Engineer: The starting design is an antibody Fv against a DUF192 domain-containing protein from Pseudomonadota.

The target sequence is: MRCLLKYSLISLLALVLSQHSYAFEREAIRLDTAKGSITIEVELAITPAERKQGLMGRDDFGPGDAMLFIYPGEQRLSFWMKGTPVSLDIIFFDGEGAWLNTAYGTIPFSLDSYSSVAPGRYVLEVVAGEAKRLGIGEGTLLLGKAGP

The starting heavy and light chains are: VH: EVQLQQSGPELVQPGASVKISCKTSGYTFTDYSMHWVKQSHGKSLEWIGGIQPGNGKTSYKQSFKDKATLTVDKSSSTAYMELNSLTSEDSAVYYCATYLFDYWGQGTLVTVSA VL: DILLTQSPAILSVSPGERVSFSCRASQSRSKSLHWFQQRINGSPRLLIEYVSKLVSGIPSRFSGSGSGTDFTLTINSVESEDIADYYCQQLYGKTFTFGSGTKLEIK

Here is the predicted structure of the unmutated complex.
């Protein structure tokens, strides 16, 4: 009786703690921008579940943070701000890593979509203002993983 | 150089409507959200709402949802705010501002008098 | 909605003094806290973005700090051109909120 209660309490606490955290794999990526070649650290959203979660509930997402969404192939992409509490710059890239367009300063919690202007495969999300600060825009090339 | 030029002062009667313009230059109008802010005399700044000019989509503070209407004209790079059913409590300076609130218009004084 | 309370309502200091403006949020929500200056008859001017990032063209005597619910704008050595109202702002959720403001006076 006592052992079962102890294990149940521990399991419940662990379950509650796991429900309040969501971990994404992190990677350094390189981009060629108007301000030169840069390296940024991103959280990766690769699986359908990771892409669906995205930045929902990320109250402390700020400058220096980034999320890179990776799709299995090129498609017309539509993003929304569901559950997303901070304004973002949403940056769309095609399958070659070439910049397509940026939605600057998105409206938090908006259920309206922000779409790529052509078929895309990669989406980079940063807080509003960071795309401009990093020089990410027309002519930018997403090069992929930095280092070995 | 980024510039936001607002329309001039408005003196209006209670119950009327007013439409304030914010003409922009020096940046790509359709790429960036535009915001509107109210400042009553001697009071703090109050966010009214925002609009994405590229798709026309809006968000409003709840207290302004039935008071203000935000629109854009992409061909003239101009944002608009219409205030309806004006009362003396709507007398204020109204500002437009860019998506980071880093560039502001000069303000438009609206005076609602009997 | 987040309420931003600035204190005190008025700061009176001598030229060259260090001054600090306080902004307290009713909830700990976001690092998207910014600071503005508004001189008499002027439009607001962005000074600090994201708590501590000094905006290009703003004098280095201005700085920002804080976390959670407590944020501070500091002028290291006040100059006469700093006479203005100062506002904090948080860009969070469906409502973007401005603080109540603090007036800076020079004695």
């Amino acid at each position: 009786m006592r052992c079962l209660l102890k294990y149940s309490l521990i399991s419940l606490l662990a379950l509650v703690l796991s429900q309040h955290s969501y971990a994404f794999e992190r990677e350094a990526i390189r981009l060629d921008t108007a301000k030169g070649s840069i390296t940024i650290e991103v959280e990766l959203a690769i699986t359908p579940a990771e892409r669906k979660q995205g930045l929902m509930g990320r109250d402390d997402f700020g400058p220096g943070d980034a999320m890179l969404f990776i799709y299995p192939g090129e498609q017309r992409l539509s993003f929304w701000m569901k559950g997303t509490p901070v304004s973002l710059d949403i940056i769309f890239f095609d399958g070659e890593g070439a910049w397509l367009n940026t939605a600057y300063g998105t409206i938090p919690f908006s259920l309206d979509s922000y779409s790529s202007v052509a078929p895309g495969r990669y989406v980079l999300e940063v807080v509003a203002g960071e795309a401009k600060r990093l020089g990410i825009g027309e002519g930018t090339l997403l090069l992929g993983k930095a280092g070995p | 150089e980024v510039q936001l030029q607002q329309s001039g002062p408005e003196l209006v009667q209670p119950g009327a409507s007013v439409k304030i313009s914010c003409k922009t230059s020096g940046y790509t109008f359709t790429d960036y959200s535009m915001h509107w802010v109210k400042q009553s005399h001697g009071k703090s700044l109050e966010w009214i709402g925002g609009i994405q000019p590229g798709n026309g989509k809006t968000s409003y503070k709840q207290s302004f949802k039935d008071k203000a209407t935000l629109t854009v004209d992409k061909s003239s790079s101009t944002a608009y705010m219409e205030l309806n059913s004006l009362t003396s409590e709507d007398s204020a300076v109204y500002y437009c501002a860019t998506y980071l609130f880093d560039y502001w218009g000069q303000g438009t004084l609206v005076t609602v008098s009997a | 909605d987040i309420l931003l309370t600035q204190s005190p309502a008025i700061l009176s200091v001598s030229p060259g003094e260090r001054v600090s403006f306080s902004c307290r949020a009713s909830q700990s929500r976001s690092k998207s806290l910014h600071w503005f200056q508004q001189r008499i008859n002027g439009s607001p001017r962005l000074l600090i973005e994201y708590v501590s990032k000094l905006v290009s063209g703003i004098p280095s005597r201005f700085s920002g700090s804080g976390s959670g619910t407590d944020f501070t704008l500091t002028i290291n050595s006040v100059e006469s051109e700093d006479i203005a109202d100062y506002y904090c702002q948080q860009l969070y959720g469906k409502t973007f909120t401005f603080g109540s403001g603090t007036k800076l006076e020079i004695k």

How does the antibody sit?

Analyst: All structures and outcomes here are computed predictions, with nothing measured. Numbering runs sequentially along each chain, not by an antibody scheme. The heavy-chain loops cover target Y104, G105, I107, D112 and Y114, with CDR-H3 also reaching A128 and G129. Light-chain CDR-L1 meets target D60, CDR-L2 lies against P63 and V127, and CDR-L3 touches D59, P85, P108 and F109.

Engineer: The first candidate is heavy-chain N55→Q, in CDR-H2, where the asparagine only grazes target S113. What does it do to predicted affinity?

Analyst: Nothing meaningful, so the start remains the working design. Glutamine brushes target S113, Y114 and S115. The longer amide seems to fit without gaining a firm hold.

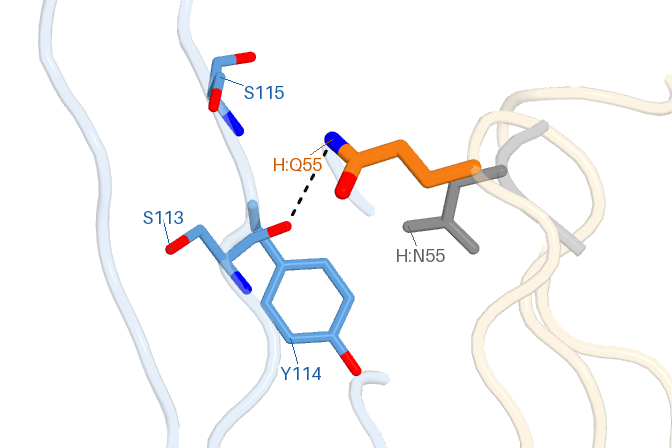
Heavy-chain N55→Q near target S113, Y114 and S115, with the old side chain gray, the new one orange and target residues blue. In every panel, a dashed line is a polar contact in that particular model; the text follows the consensus of the predictions, so the two can differ.

Engineer: Heavy-chain Y32, in CDR-H1, rests against target Y104. Would Y32→R be expected to bind better or worse than the working design?

Analyst: Far worse, and it is dropped. The variant has no reliable placement, so its contacts can't be read. Arginine probably loses the aromatic packing, and its charge may sit poorly near target K132.

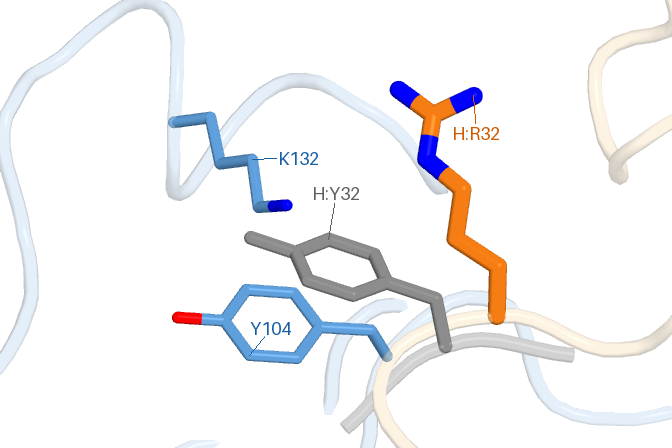
Heavy-chain Y32→R with target Y104 and K132.

Engineer: Next door, heavy-chain S33 hydrogen-bonds to the backbone of target G105. Does S33→P improve predicted binding?

Analyst: Yes, and it joins the working design. Proline lies against target G105, although heavy-chain D31 loses its backbone hydrogen bond to target Y104 and heavy-chain Q52 stops packing against target Y114. Glycine leaves its backbone exposed, which may suit a compact ring, and proline may also steady the loop.

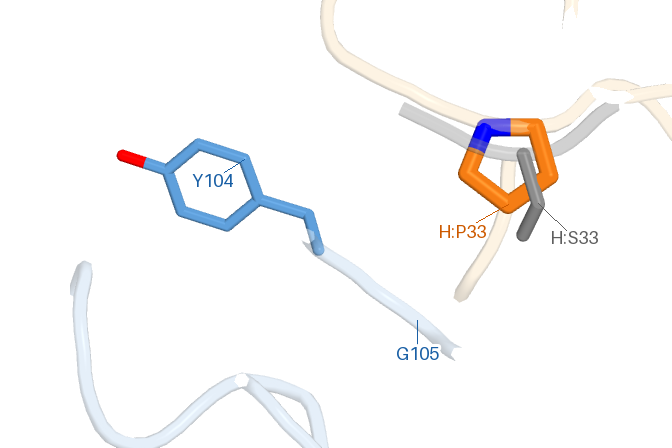
Heavy-chain S33→P with target Y104 and G105.

Engineer: Now heavy-chain P33→L together with heavy-chain Y99→N. The proline contacts target G105, and the CDR-H3 tyrosine covers target G105, A128 and G129. What happens to computed affinity?

Analyst: It falls sharply, and neither replacement is kept. No dependable pose emerges. Leucine may crowd the target backbone and asparagine may leave a gap, but this candidate can't separate those effects.

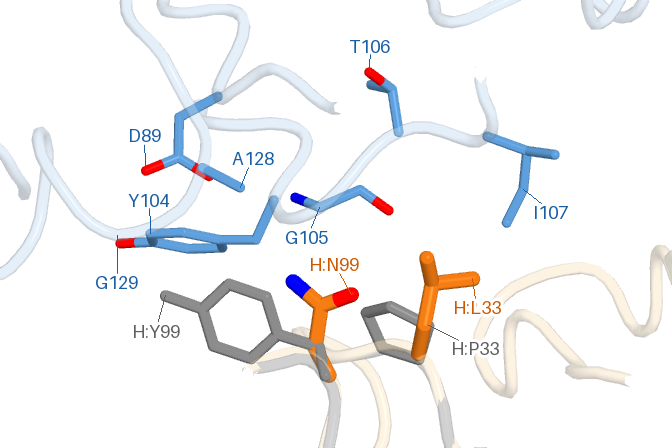
Heavy-chain P33→L and Y99→N, overlaid on the earlier design's pose, with target residues including D89, G105, A128 and G129.

Engineer: Take heavy-chain Y99→V alone, changing that same tyrosine over target G105, A128 and G129. Is the predicted binding better or worse?

Analyst: Much worse, so tyrosine stays. The pose is again too uncertain to describe. Valine is hydrophobic but short and branched, which suggests this site needs the reach and flat face of the ring, perhaps its hydroxyl too.

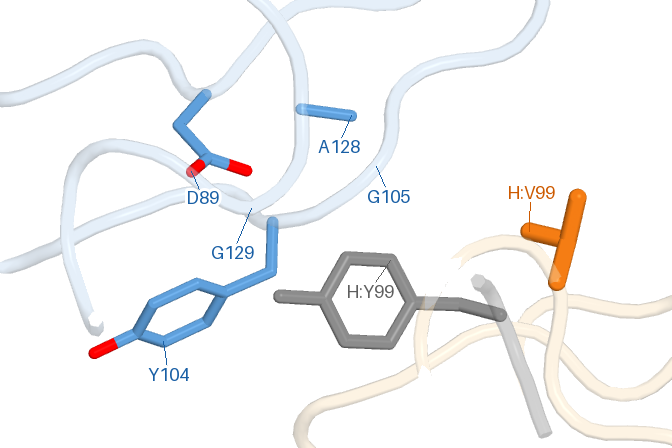
Heavy-chain Y99→V with target D89, Y104, G105, A128 and G129.

Engineer: Its neighbor, heavy-chain L100, sits against target A128 and G129. Is L100→M predicted to bind more tightly?

Analyst: No, about the same, and leucine stays. Methionine covers the same residues, so either nonpolar side chain appears adequate. Light-chain K53 loses its salt bridge to target E130 but also its unfavorable closeness to target R133, changes that may offset each other.

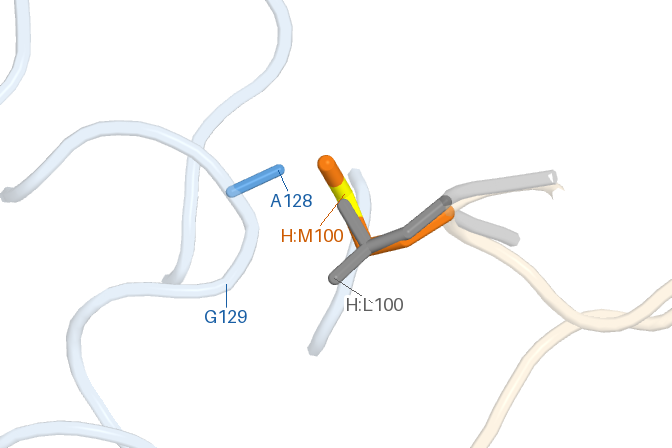
Heavy-chain L100→M with target A128 and G129.

Engineer: Light-chain S30, in CDR-L1, makes only glancing contact with target D59 and V86. What does S30→I do to modelled affinity?

Analyst: It holds steady, and the working design is unchanged. Isoleucine finds no consistent partner, suggesting a peripheral position. Hydrogen bonds appear from heavy-chain Q52 to the target G105 backbone and from heavy-chain Y99 to target D89 and the G129 backbone, without a net benefit.

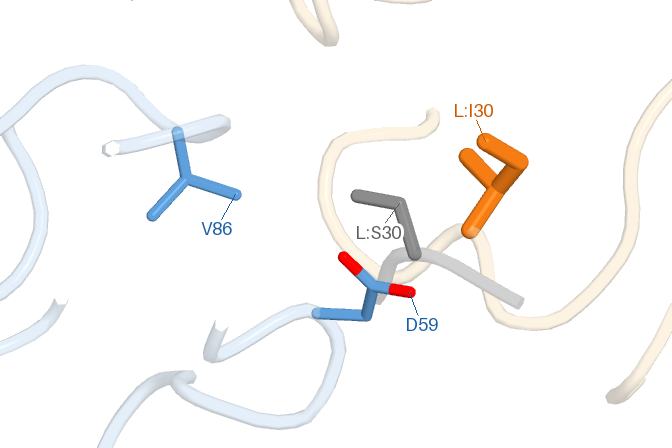
Light-chain S30→I with target D59 and V86.

Engineer: The next candidate combines heavy-chain K57→G and light-chain K94→P. The CDR-H2 lysine leans on target D112, and the CDR-L3 lysine on target F109. Should it bind better or worse?

Analyst: Better, by prediction, and both replacements carry forward. Glycine only skims target I107 and D112, while proline keeps the F109 contact. Heavy-chain D31 regains its backbone bond to target Y104, heavy-chain Y32 meets target K132, and heavy-chain Q52 again packs against target Y114, though heavy-chain L100 leaves target G129. Proline plausibly suits the aromatic ring and glycine may let the loop settle, but neither can be credited alone.

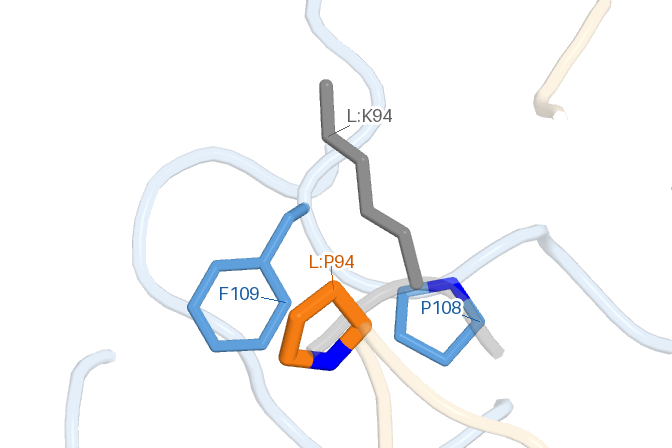
Light-chain K94→P with target P108 and F109.

Engineer: Light-chain Y92, also in CDR-L3, hydrogen-bonds to target D59 and touches D59, P85 and V86. Does Y92→L raise predicted affinity?

Analyst: Yes, and leucine enters the working design. It keeps the packing against target D59 and P85, giving up the hydrogen bond and the V86 contact. A smaller nonpolar side chain may fit more comfortably, though the contacts alone don't explain the gain.

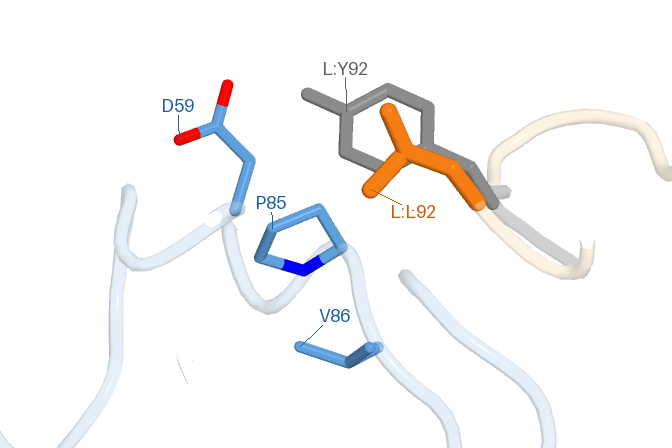
Light-chain Y92→L with target D59, P85 and V86.

Engineer: In the working design, heavy-chain N55 now hydrogen-bonds to the backbone of target S113. What does N55→S do to expected affinity?

Analyst: Lowers it, so asparagine stays. Serine has no lasting contact with the target. Heavy-chain S59 gains packing against target I107, but the hydrogen bonds from heavy-chain D31 to target Y104 and heavy-chain Q52 to target Y114 disappear. Serine is probably too short to stand in for the amide. Glutamine, tolerated earlier, keeps that group, although it was tried before this bond formed.

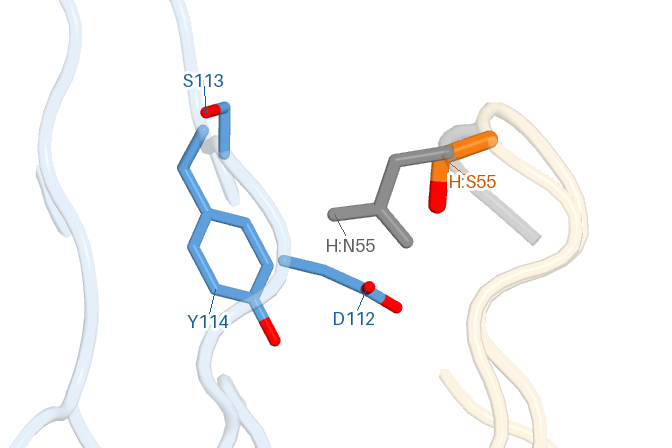
Heavy-chain N55→S with target D112, S113 and Y114.

Engineer: In the same loop, heavy-chain Q52 both packs against and hydrogen-bonds to target Y114. Would Q52→N be predicted to bind better or worse?

Analyst: Worse, and glutamine is retained. Asparagine only brushes target I107 and Y114, and heavy-chain Y99 loses its packing against target D89. The amide is the same but sits one carbon closer to the backbone, so reach likely matters.

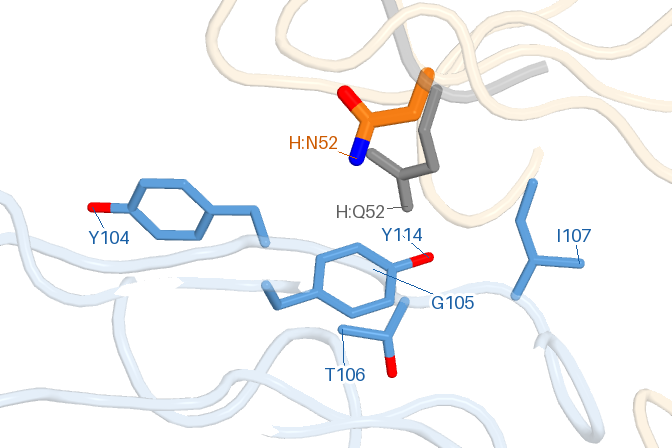
Heavy-chain Q52→N with target residues including I107 and Y114.

Engineer: Back at heavy-chain N55, with its bond to the target S113 backbone, does N55→P help computed binding?

Analyst: No, it weakens it, and the replacement is set aside. Proline just grazes target S113, and renewed packing of heavy-chain S59 against target I107 doesn't compensate. Proline cannot donate a hydrogen bond and may also strain this turn.

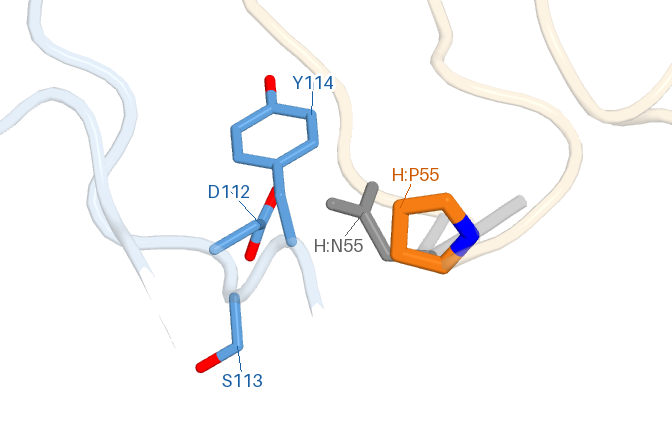
Heavy-chain N55→P with target D112, S113 and Y114.

Engineer: Light-chain P94 lies against target F109. What does P94→L do to predicted affinity?

Analyst: Reduces it, so proline remains. Leucine still contacts target F109, as lysine did, so the contacts don't account for the difference. Proline may help by holding CDR-L3 in shape beside light-chain G93, whose backbone bonds to that of target P85.

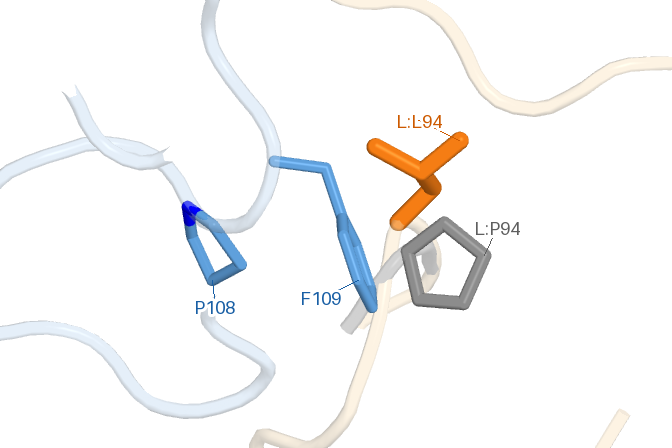
Light-chain P94→L with target P108 and F109.

Engineer: Consider heavy-chain P33→Y with light-chain Y50→I. The proline sits on target G105, while the CDR-L2 tyrosine packs against target P63 and V127 and hydrogen-bonds to the A128 backbone. Is the modelled binding better or worse?

Analyst: Far worse, and both are dropped. The complex has no trustworthy arrangement. Tyrosine may be too bulky against target G105, and isoleucine lacks the ring and hydroxyl it replaces. Either or both could be responsible.

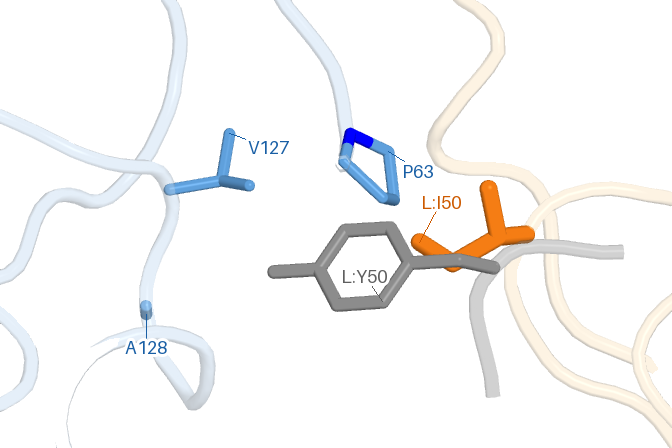
Light-chain Y50→I with target P63, V127 and A128.

Engineer: Which design comes out best overall?

Analyst: The one carrying heavy-chain S33→P and K57→G with light-chain Y92→L and K94→P. It is predicted to bind far better than the start, with a confidently modelled interface.

Its sequences are: VH: EVQLQQSGPELVQPGASVKISCKTSGYTFTDYPMHWVKQSHGKSLEWIGGIQPGNGGTSYKQSFKDKATLTVDKSSSTAYMELNSLTSEDSAVYYCATYLFDYWGQGTLVTVSA VL: DILLTQSPAILSVSPGERVSFSCRASQSRSKSLHWFQQRINGSPRLLIEYVSKLVSGIPSRFSGSGSGTDFTLTINSVESEDIADYYCQQLLGPTFTFGSGTKLEIK

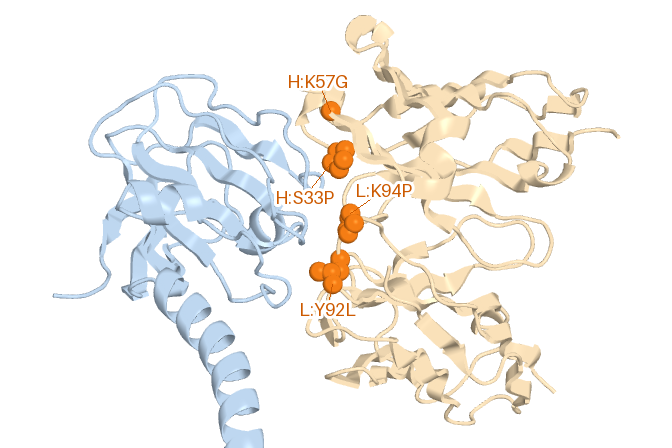
The whole final complex, with the target pale blue, the binder pale orange and side chains that differ from the start as orange spheres.

Engineer: So what does this target want from a binder?

Analyst: The predictions favor aromatic side chains over target Y104, G105, A128 and G129. Heavy-chain Y32 covers target Y104 and K132, while heavy-chain Y99 spans the patch and hydrogen-bonds to target D89 and the G129 backbone. Beside them, compact proline suits heavy-chain position 33, and leucine or methionine serves at 100. At target S113 and Y114, they favor amides with enough reach, heavy-chain N55 and Q52.

On the light chain, they favor L92 against target D59 and P85, and P94 against target F109. Light-chain Y50 and heavy-chain G57 belong to the best design, though neither position was changed in isolation.

The things to avoid are arginine at heavy-chain 32, a small side chain at heavy-chain 99, shortening heavy-chain Q52, removing the amide at heavy-chain 55, and leucine at light-chain 94. Bulk at heavy-chain 33 is suspect, but was only tried alongside other replacements.